A patch that mixes acidic and basic side chains with exposed hydrophobic ones poses an awkward problem: a binder has to cover the greasy parts without stranding a charge away from water or a partner. The patch in this case belongs to a FadR/GntR family transcriptional regulator from Streptomyces, and the binder was a nanobody.

Target sequence: MNSEHNRGNGTGNGESKHHSVLDTLGLEITSGVLEEGRVLTLDTIQERFDVSRTVARETMRLLESKGLVVSRRRVGITVRPTASWQVYDPT

Starting nanobody: QVQLVESGGGLVQPGGSLRLSCAASGIIFRRVKAGWYRQAPGKQRELVARSSPLGITRYADSVKGRFTISRDNDKSTVYLQMNSLKPEDTAVYYCNIKDYLSPSGEPEDSWGQGTQVTVSS

Backbone model:
């Protein structure tokens, strides 16, 4: 088993990984690649991006704070209807 | 239709180096998890190295420090640089990609045909 998760010239520390996963999922939601009603679980985020449970959990919290998803207890997060989204401001 | 084209295998002496390449087509490569597995005769297929969509890498303990995985999303290609090769690295090496955004909602795996790597005196 590899005891270290990142050995290359990757993008920096764990906070950088939180931001990168957030930006990726946020774009996928707002572009419609992840459709409304789609459920995202901690496990799926962890497996897809090879990130810790802490990183996945923080990403889900940030997506919810931006109004893109709603938390469903014991299920994960669900992509909200487009009409309920906050306008994304990249500045 | 997903297609994976592997190259770079061959025969090499112990201590030598090889670079494997796997070019993917028919898929949005930047969103997939890509990696390399290997299978020696009489053994189960095992993970060698894997790269997440954001470039987080994982390695089998047996290759850590000797092998380096990398990806080029613009060329839809994943690479495995294999240095300090040992006879126990002899195996068929398989490219794997896993797409978590398939229309079915289930992750979909695609596998290459495999390329032989042989390390012998």

All structures and binding changes here were computed, not measured. Numbering is sequential along each chain rather than by an antibody scheme.

At the start, the nanobody's CDR2 loop lay over target Phe49 and Asp50, while CDR3 reached target Leu34, Glu47 and Arg48. Each trial was built on and compared with the best design so far, which I'll call the working design.

Trial 1 made R58K and Y59L in CDR2, and predicted binding moved in neither direction. Binder Arg58 had formed a salt bridge with target Asp50, which the shorter lysine did not maintain, while position 59 had no lasting contact either way. That one bridge seemed dispensable in this setting. The edits were not kept.

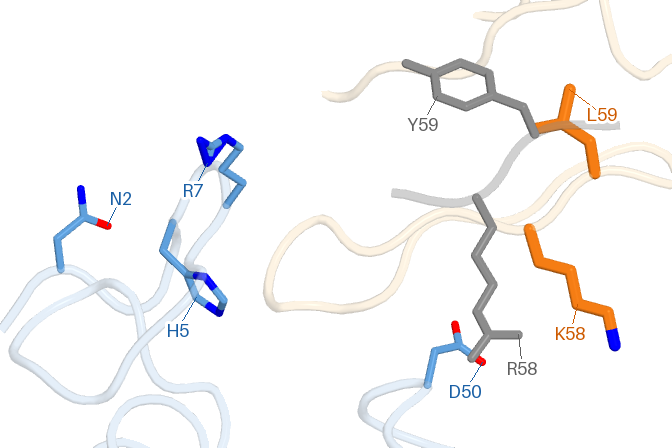
R58K and Y59L with target Arg7 and Asp50; close-ups show old side chains in gray, new ones in orange and target residues in blue. Dashes in these pictures mark polar contacts in a single prediction; only those that persist from model to model count as bonds in the text.

In trial 2, the S52I, P53E and I56D variant, the modelled interaction was roughly preserved. The nanobody shifted, and its new Glu53 and Asp56 paired with target Arg48 and Lys17, respectively. However, Glu53 gave up the proline's contact with target Phe49 and sat near the like charge of target Glu28. Gains and costs may have cancelled, and the starting design stayed.

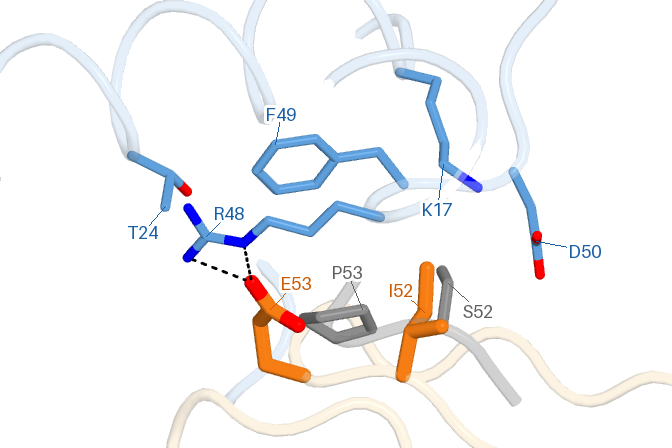
S52I and P53E with target Arg48, Phe49 and Asp50.

For trial 3, modelling suggested that with Y100F and L101R the binder lost affinity. These CDR3 residues had covered target Leu34, Glu47 and Arg48, but the variant could not be placed reliably. An arginine near target Leu34 and Arg48 plausibly brought repulsion where hydrophobic contact had been, though neither edit was tested alone. Both were dropped.

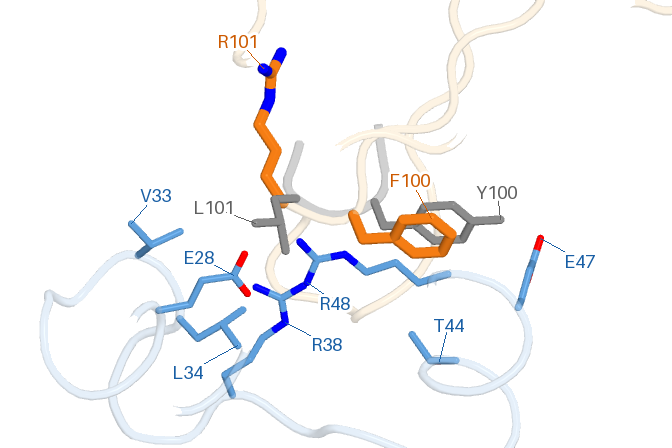
Y100F and L101R with target Leu34, Glu47 and Arg48.

Trial 4 brought K33R and L101I, and the predicted binding outlook was strongly positive. In CDR1, Arg33 kept the hydrogen bond to the backbone of target Glu47 but lost the lysine's contacts with target Arg48 and Asp50. Binder Ile101 retained target Leu34 and Arg48 and added Glu28 and Val33. Isoleucine branches closer to the backbone than leucine and may have fitted this patch better, but the credit belongs to the pair. This became the working design.

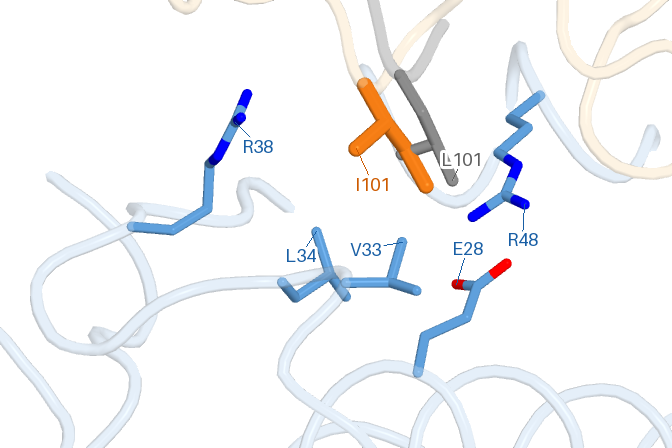
L101I with target Glu28, Val33, Leu34 and Arg48.

Trial 5 set S52G, P53T and R58P against that design, and its computed binding was judged far worse. Binder Gly52 let go of target Phe49, Thr53 only grazed it, and Pro58 could not form a salt bridge with target Asp50. New polar contacts from CDR3 to target Glu47 apparently could not make up for a loosened CDR2. The edits were discarded.

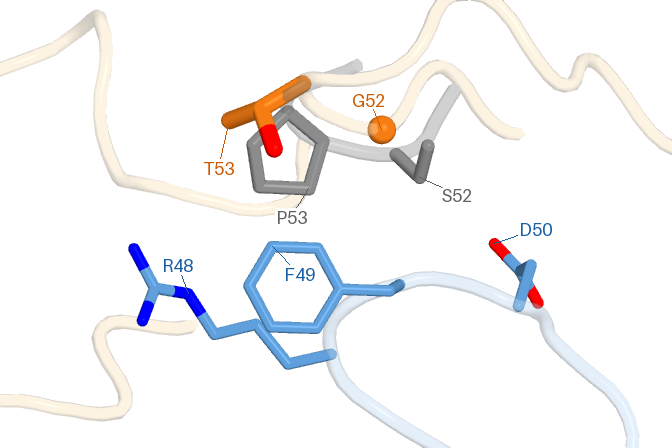
S52G and P53T with target Arg48, Phe49 and Asp50.

In trial 6, I28T, I56V and K98R raised predicted binding. The smaller binder Val56 stayed against target Asp50 but no longer reached Lys17. Binder position 28 remained off the interface, and position 98 still only brushed target Glu47. The pose moved, costing binder Arg33 its hydrogen bond and Arg50 its packing against target Asp50. The contacts do not explain the gain, but all three edits entered the working design.

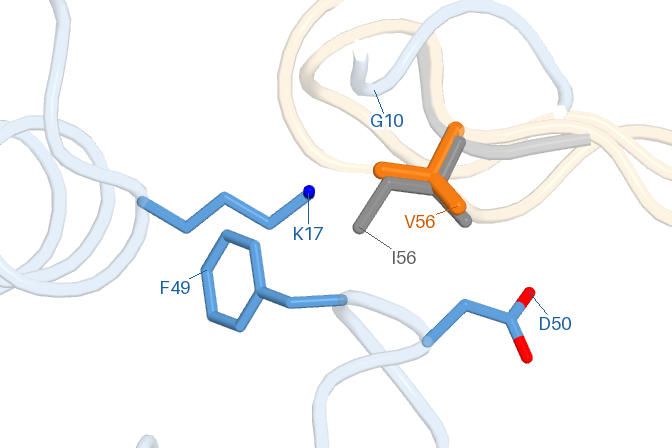
I56V with target Lys17 and Asp50, the old binder overlaid on the new pose.

Trial 7 combined R31P, R50L and I101L, and the predicted trend in binding was flat. Binder Pro31 kept the backbone hydrogen bond to target Arg48. Binder Leu50 lost the salt bridge to target Asp50, while Leu101 held the same packing partners and added a backbone hydrogen bond to target Arg38, perhaps in compensation. Nothing was carried forward.

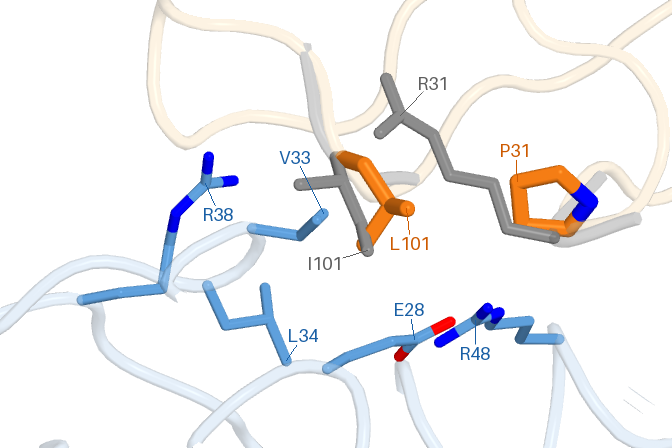
I101L and R31P with target Val33, Leu34, Arg38 and Arg48.

In the S52T and G105S variant of trial 8, the modelled interaction was weakened. Binder Thr52 touched target Arg48 and Asp50 as well as Phe49, but the nanobody shifted and its Arg50 lost the bridge to target Asp50. Binder position 105 still only skimmed target Arg38. The extra methyl may have crowded a snug spot, so touching more residues need not mean fitting better. The working design stood.

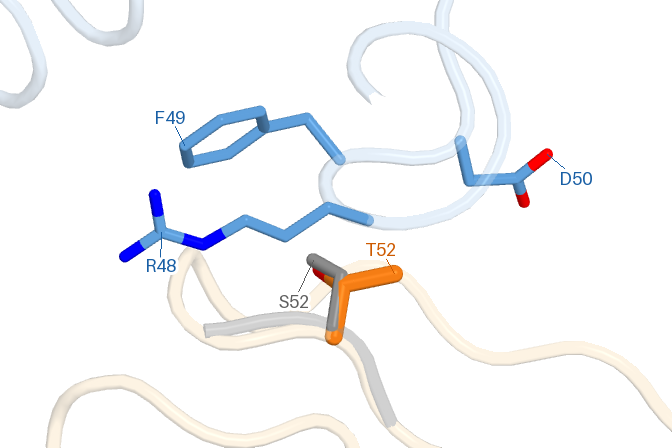
S52T with target Arg48, Phe49 and Asp50.

Modelling of trial 9 suggested that, upon R33Y, R50K and R58Y, the binder lost a great deal of affinity. No dependable pose emerged. Binder Arg33 had been marginal, but Arg50 and Arg58 had both paired with target Asp50. Each of those two had been replaced in a neutral variant, so losing both at once may have been too much. The variant was set aside.

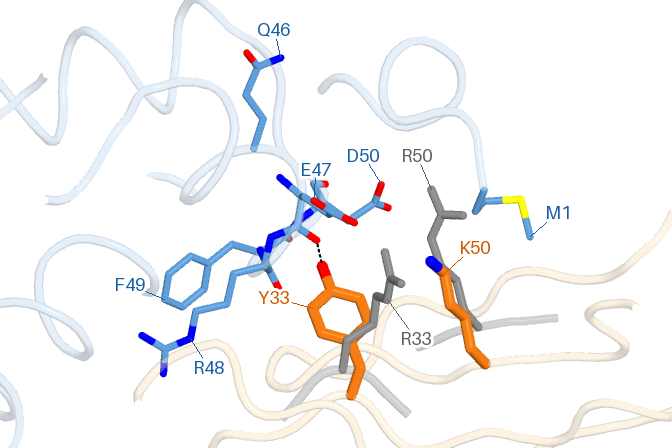
R33Y and R50K with target Glu47, Arg48 and Asp50.

For trial 10, with R31Y, P53D and Y100Q, the computed outlook was strongly negative. Binder Pro53 had rested on target Arg48 and Phe49, and binder Tyr100 on target Thr44, Glu47 and Arg48. Swapping both rings for polar groups probably removed useful packing, although the new pose was too uncertain to confirm it. None of these edits was retained.

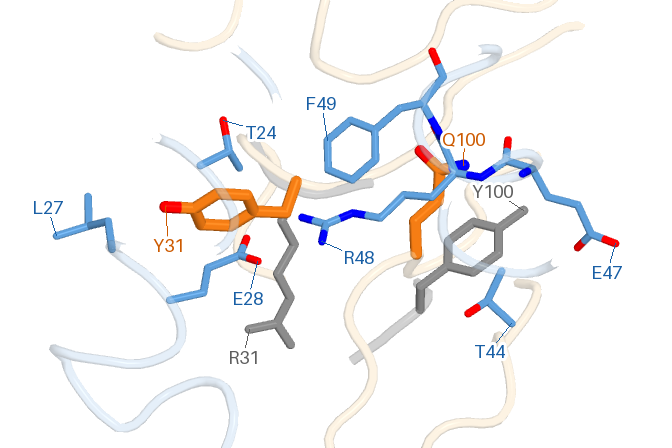
Y100Q and R31Y overlaid on the earlier pose, with target Glu28, Thr44, Glu47 and Arg48.

Trial 11 compared R50V and I101P with the working design, and predicted binding came out far worse. Valine could not replace binder Arg50's charge at target Asp50, and proline may have bent CDR3 away from target Glu28, Val33 and Leu34. Since trial 7 tolerated an uncharged position 50, the proline is the likelier suspect, but there was no trustworthy pose to check. Both edits were rejected.

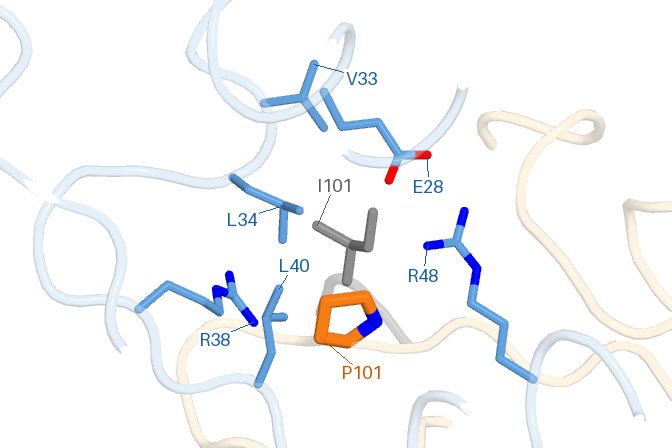
I101P overlaid on the earlier pose, with target Glu28, Val33 and Leu34.

In trial 12, R50Y and G105Q lowered predicted binding. Binder Tyr50 lay against target Asp50 in place of the salt bridge, and binder Gln105 made fuller contact with target Arg38. Neutral bulk beside these charged residues may have been a poor trade, and it was not adopted.

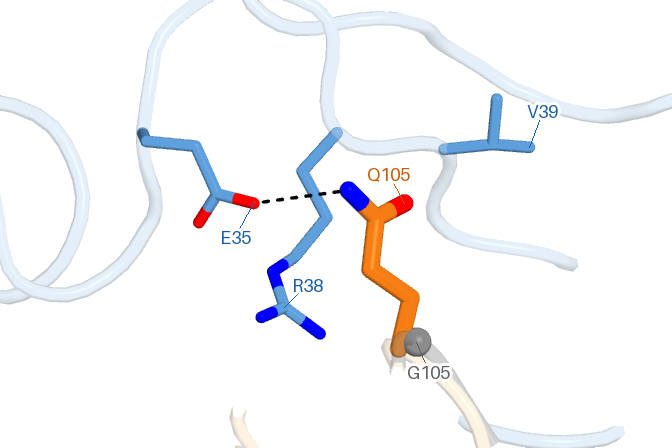
G105Q with target Glu35, Arg38 and Val39.

Trial 13 made V56Y, R58K and I101V, and the direction of computed binding was downward. Binder Tyr56 contacted target Lys17 instead of Asp50, and binder Lys58 touched Asp50 without a salt bridge. Binder Val101, one carbon smaller than isoleucine, kept target Val33 and Leu34 but missed Glu28. Several small losses may have added up, and the working design was unchanged.

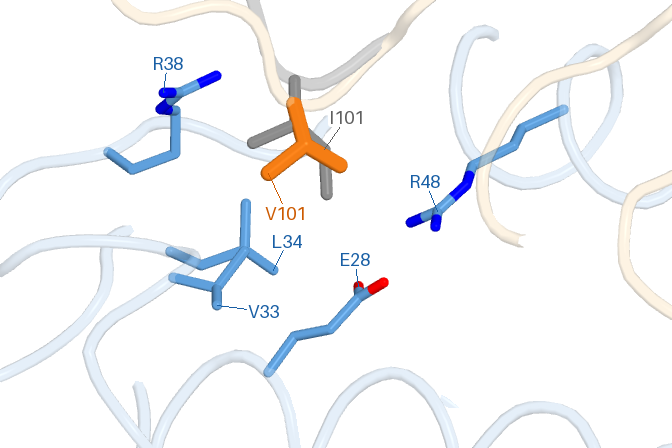
I101V with target Glu28, Val33 and Leu34.

In trial 14's R31K, S102A and G105P variant, the predicted interaction was weakened. Binder Lys31 formed a salt bridge with target Glu28 but also approached the positive target Arg48. CDR3 gained backbone hydrogen bonds to target Arg38 and kept the one at position 102, while its Pro105 made no lasting contact and its Ile101 left target Glu28. Repulsion or a stiffer loop could have outweighed the new bonds. The edits were dropped.

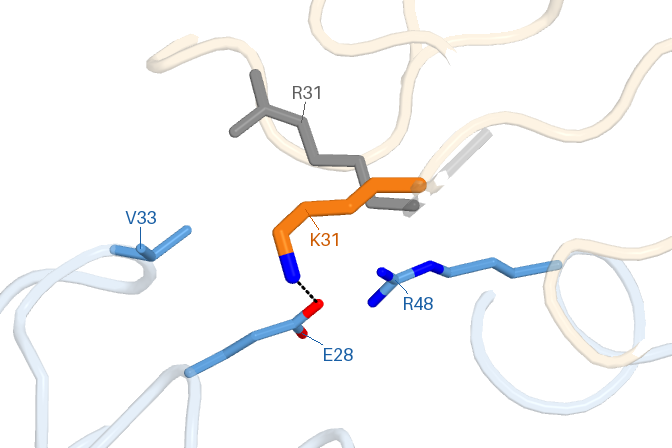
R31K with target Glu28, Val33 and Arg48.

For trial 15, modelling suggested that S102W and G105I cost the binder much of its affinity. Binder Ser102 had made a backbone hydrogen bond to target Arg38, with Gly105 just within reach of the same residue. Two bulky side chains may have blocked that close approach, though the variant had no reliable pose to inspect. It went no further.

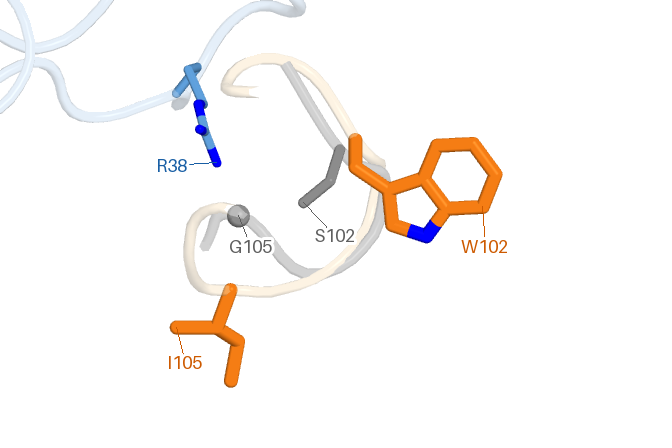
S102W and G105I with target Arg38.

Trial 16 introduced L54Y, Y100H and G105R, with a strongly negative predicted outlook. Binder Tyr54 added target Lys17 and Val51 to the leucine's partners, Ser20, Val21 and Phe49. Binder His100 hydrogen-bonded to target Glu47 but lost Thr44, and binder Arg105 found no steady partner. The smaller, more polar ring at position 100 may have hurt, but the contacts hardly explain so large a drop. The working design stayed.

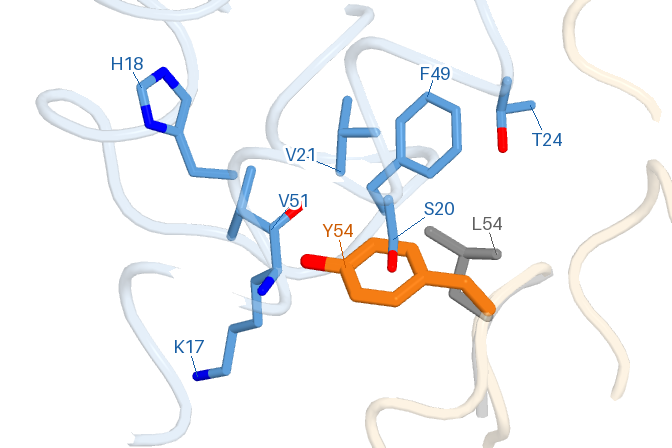
L54Y with target Lys17, Ser20, Val21, Phe49 and Val51.

Trial 17 weighed R33Y and Y100V against the working design, and its modelled binding was judged far worse. The variant could not be positioned with confidence. Valine was probably too short to span target Thr44, Glu47 and Arg48 as the ring had, but R33Y also featured in trial 9 and may share the blame. Neither edit was kept.

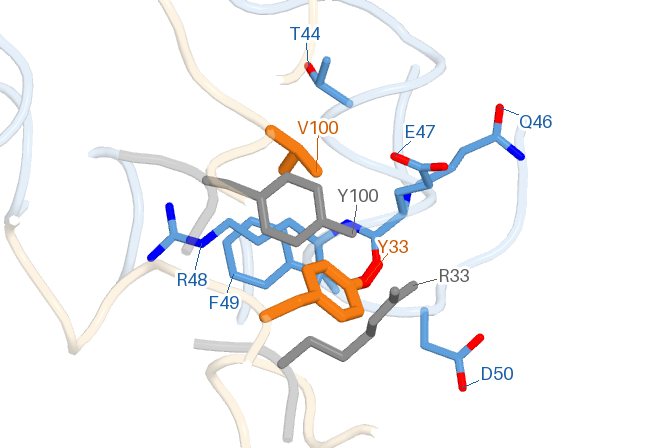
Y100V and R33Y with target Thr44, Glu47 and Arg48.

In trial 18, P53E and R98Y sharply lowered predicted binding. They removed the binder's proline from target Arg48 and Phe49 and a positive charge near target Glu47, leaving no credible pose. P53E had been tolerated with different companions in trial 2, so the cause could be that context or the new tyrosine. Both edits were discarded.

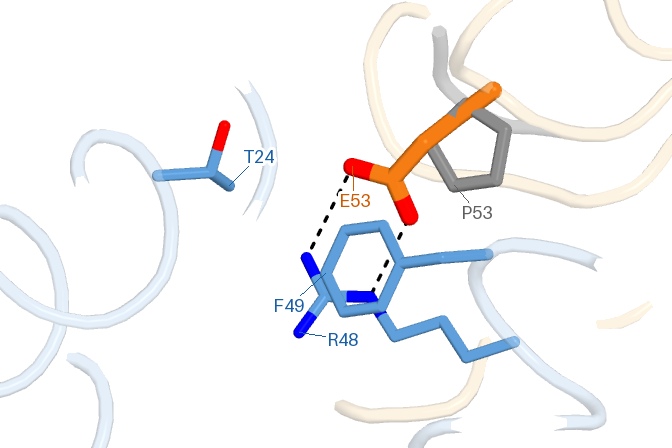
P53E with target Thr24, Arg48 and Phe49.

Trial 19 made D99N, Y100F and S102P in CDR3, and predicted binding moved upward. Binder Phe100 covered target Thr44, Glu47 and Arg48 as tyrosine had, suggesting that the hydroxyl was unnecessary and that L101R was the likelier problem in trial 3. Binder Pro102 kept the backbone hydrogen bond to target Arg38, and binder Asn99 stayed off the interface. Binder Arg31 picked up target Val33, while Ile101 lost both it and target Glu28. Proline may have steadied the loop, but the contacts leave the gain unexplained. All three edits were kept.

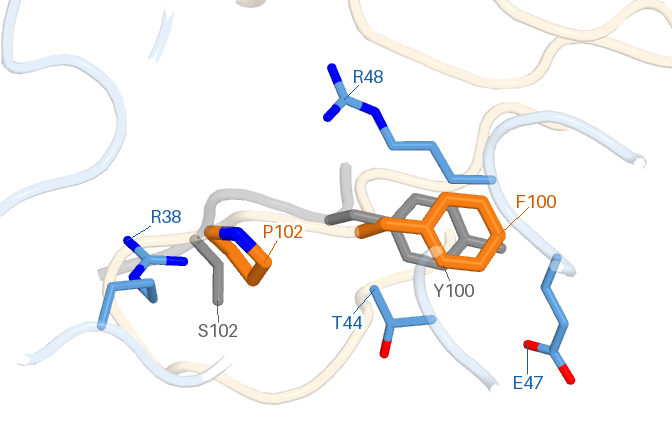
Y100F and S102P with target Arg38, Thr44, Glu47 and Arg48.

That variant was the best overall, carrying I28T, K33R, I56V, K98R, D99N, Y100F, L101I and S102P. It was predicted to bind far better than the start, with moderate confidence in the modelled interface.

Final nanobody: QVQLVESGGGLVQPGGSLRLSCAASGITFRRVRAGWYRQAPGKQRELVARSSPLGVTRYADSVKGRFTISRDNDKSTVYLQMNSLKPEDTAVYYCNIRNFIPPSGEPEDSWGQGTQVTVSS

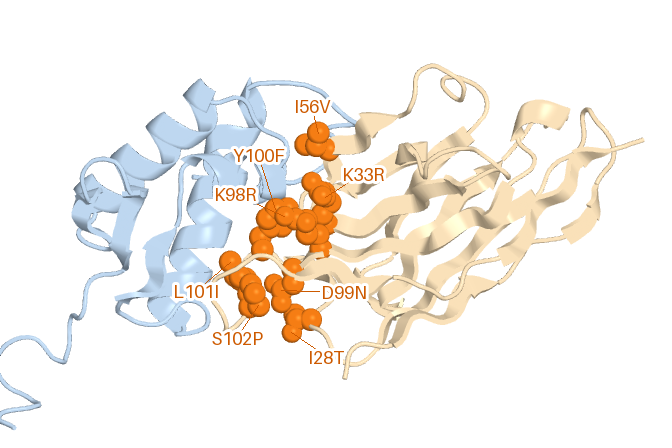
The whole final complex, with the target pale blue, the binder pale orange and side chains that differ from the start as orange spheres.

So what does this target want? In CDR2, the predictions favored compact packing around target Phe49: a small Ser52, the Pro53 ring, and Leu54 reaching on to target Ser20 and Val21. They also favored positive charge at target Asp50, supplied by binder Arg50 and Arg58 with Val56 alongside. Either arginine could sometimes be spared. In CDR1, position 31 contributed a backbone hydrogen bond to target Arg48, and its arginine paired with target Glu28 in the final model.

In CDR3, the predictions favored phenylalanine or tyrosine at 100 across target Thr44, Glu47 and Arg48, isoleucine or leucine at 101 against target Leu34, and a compact residue at 102 that preserves the backbone bond to target Arg38. They went against variants that replaced both CDR2 arginines, put a smaller or more polar residue at 100, placed charge or proline at 101, or gave up Gly105. Because every trial bundled edits, these are patterns across variants rather than effects proven for single positions.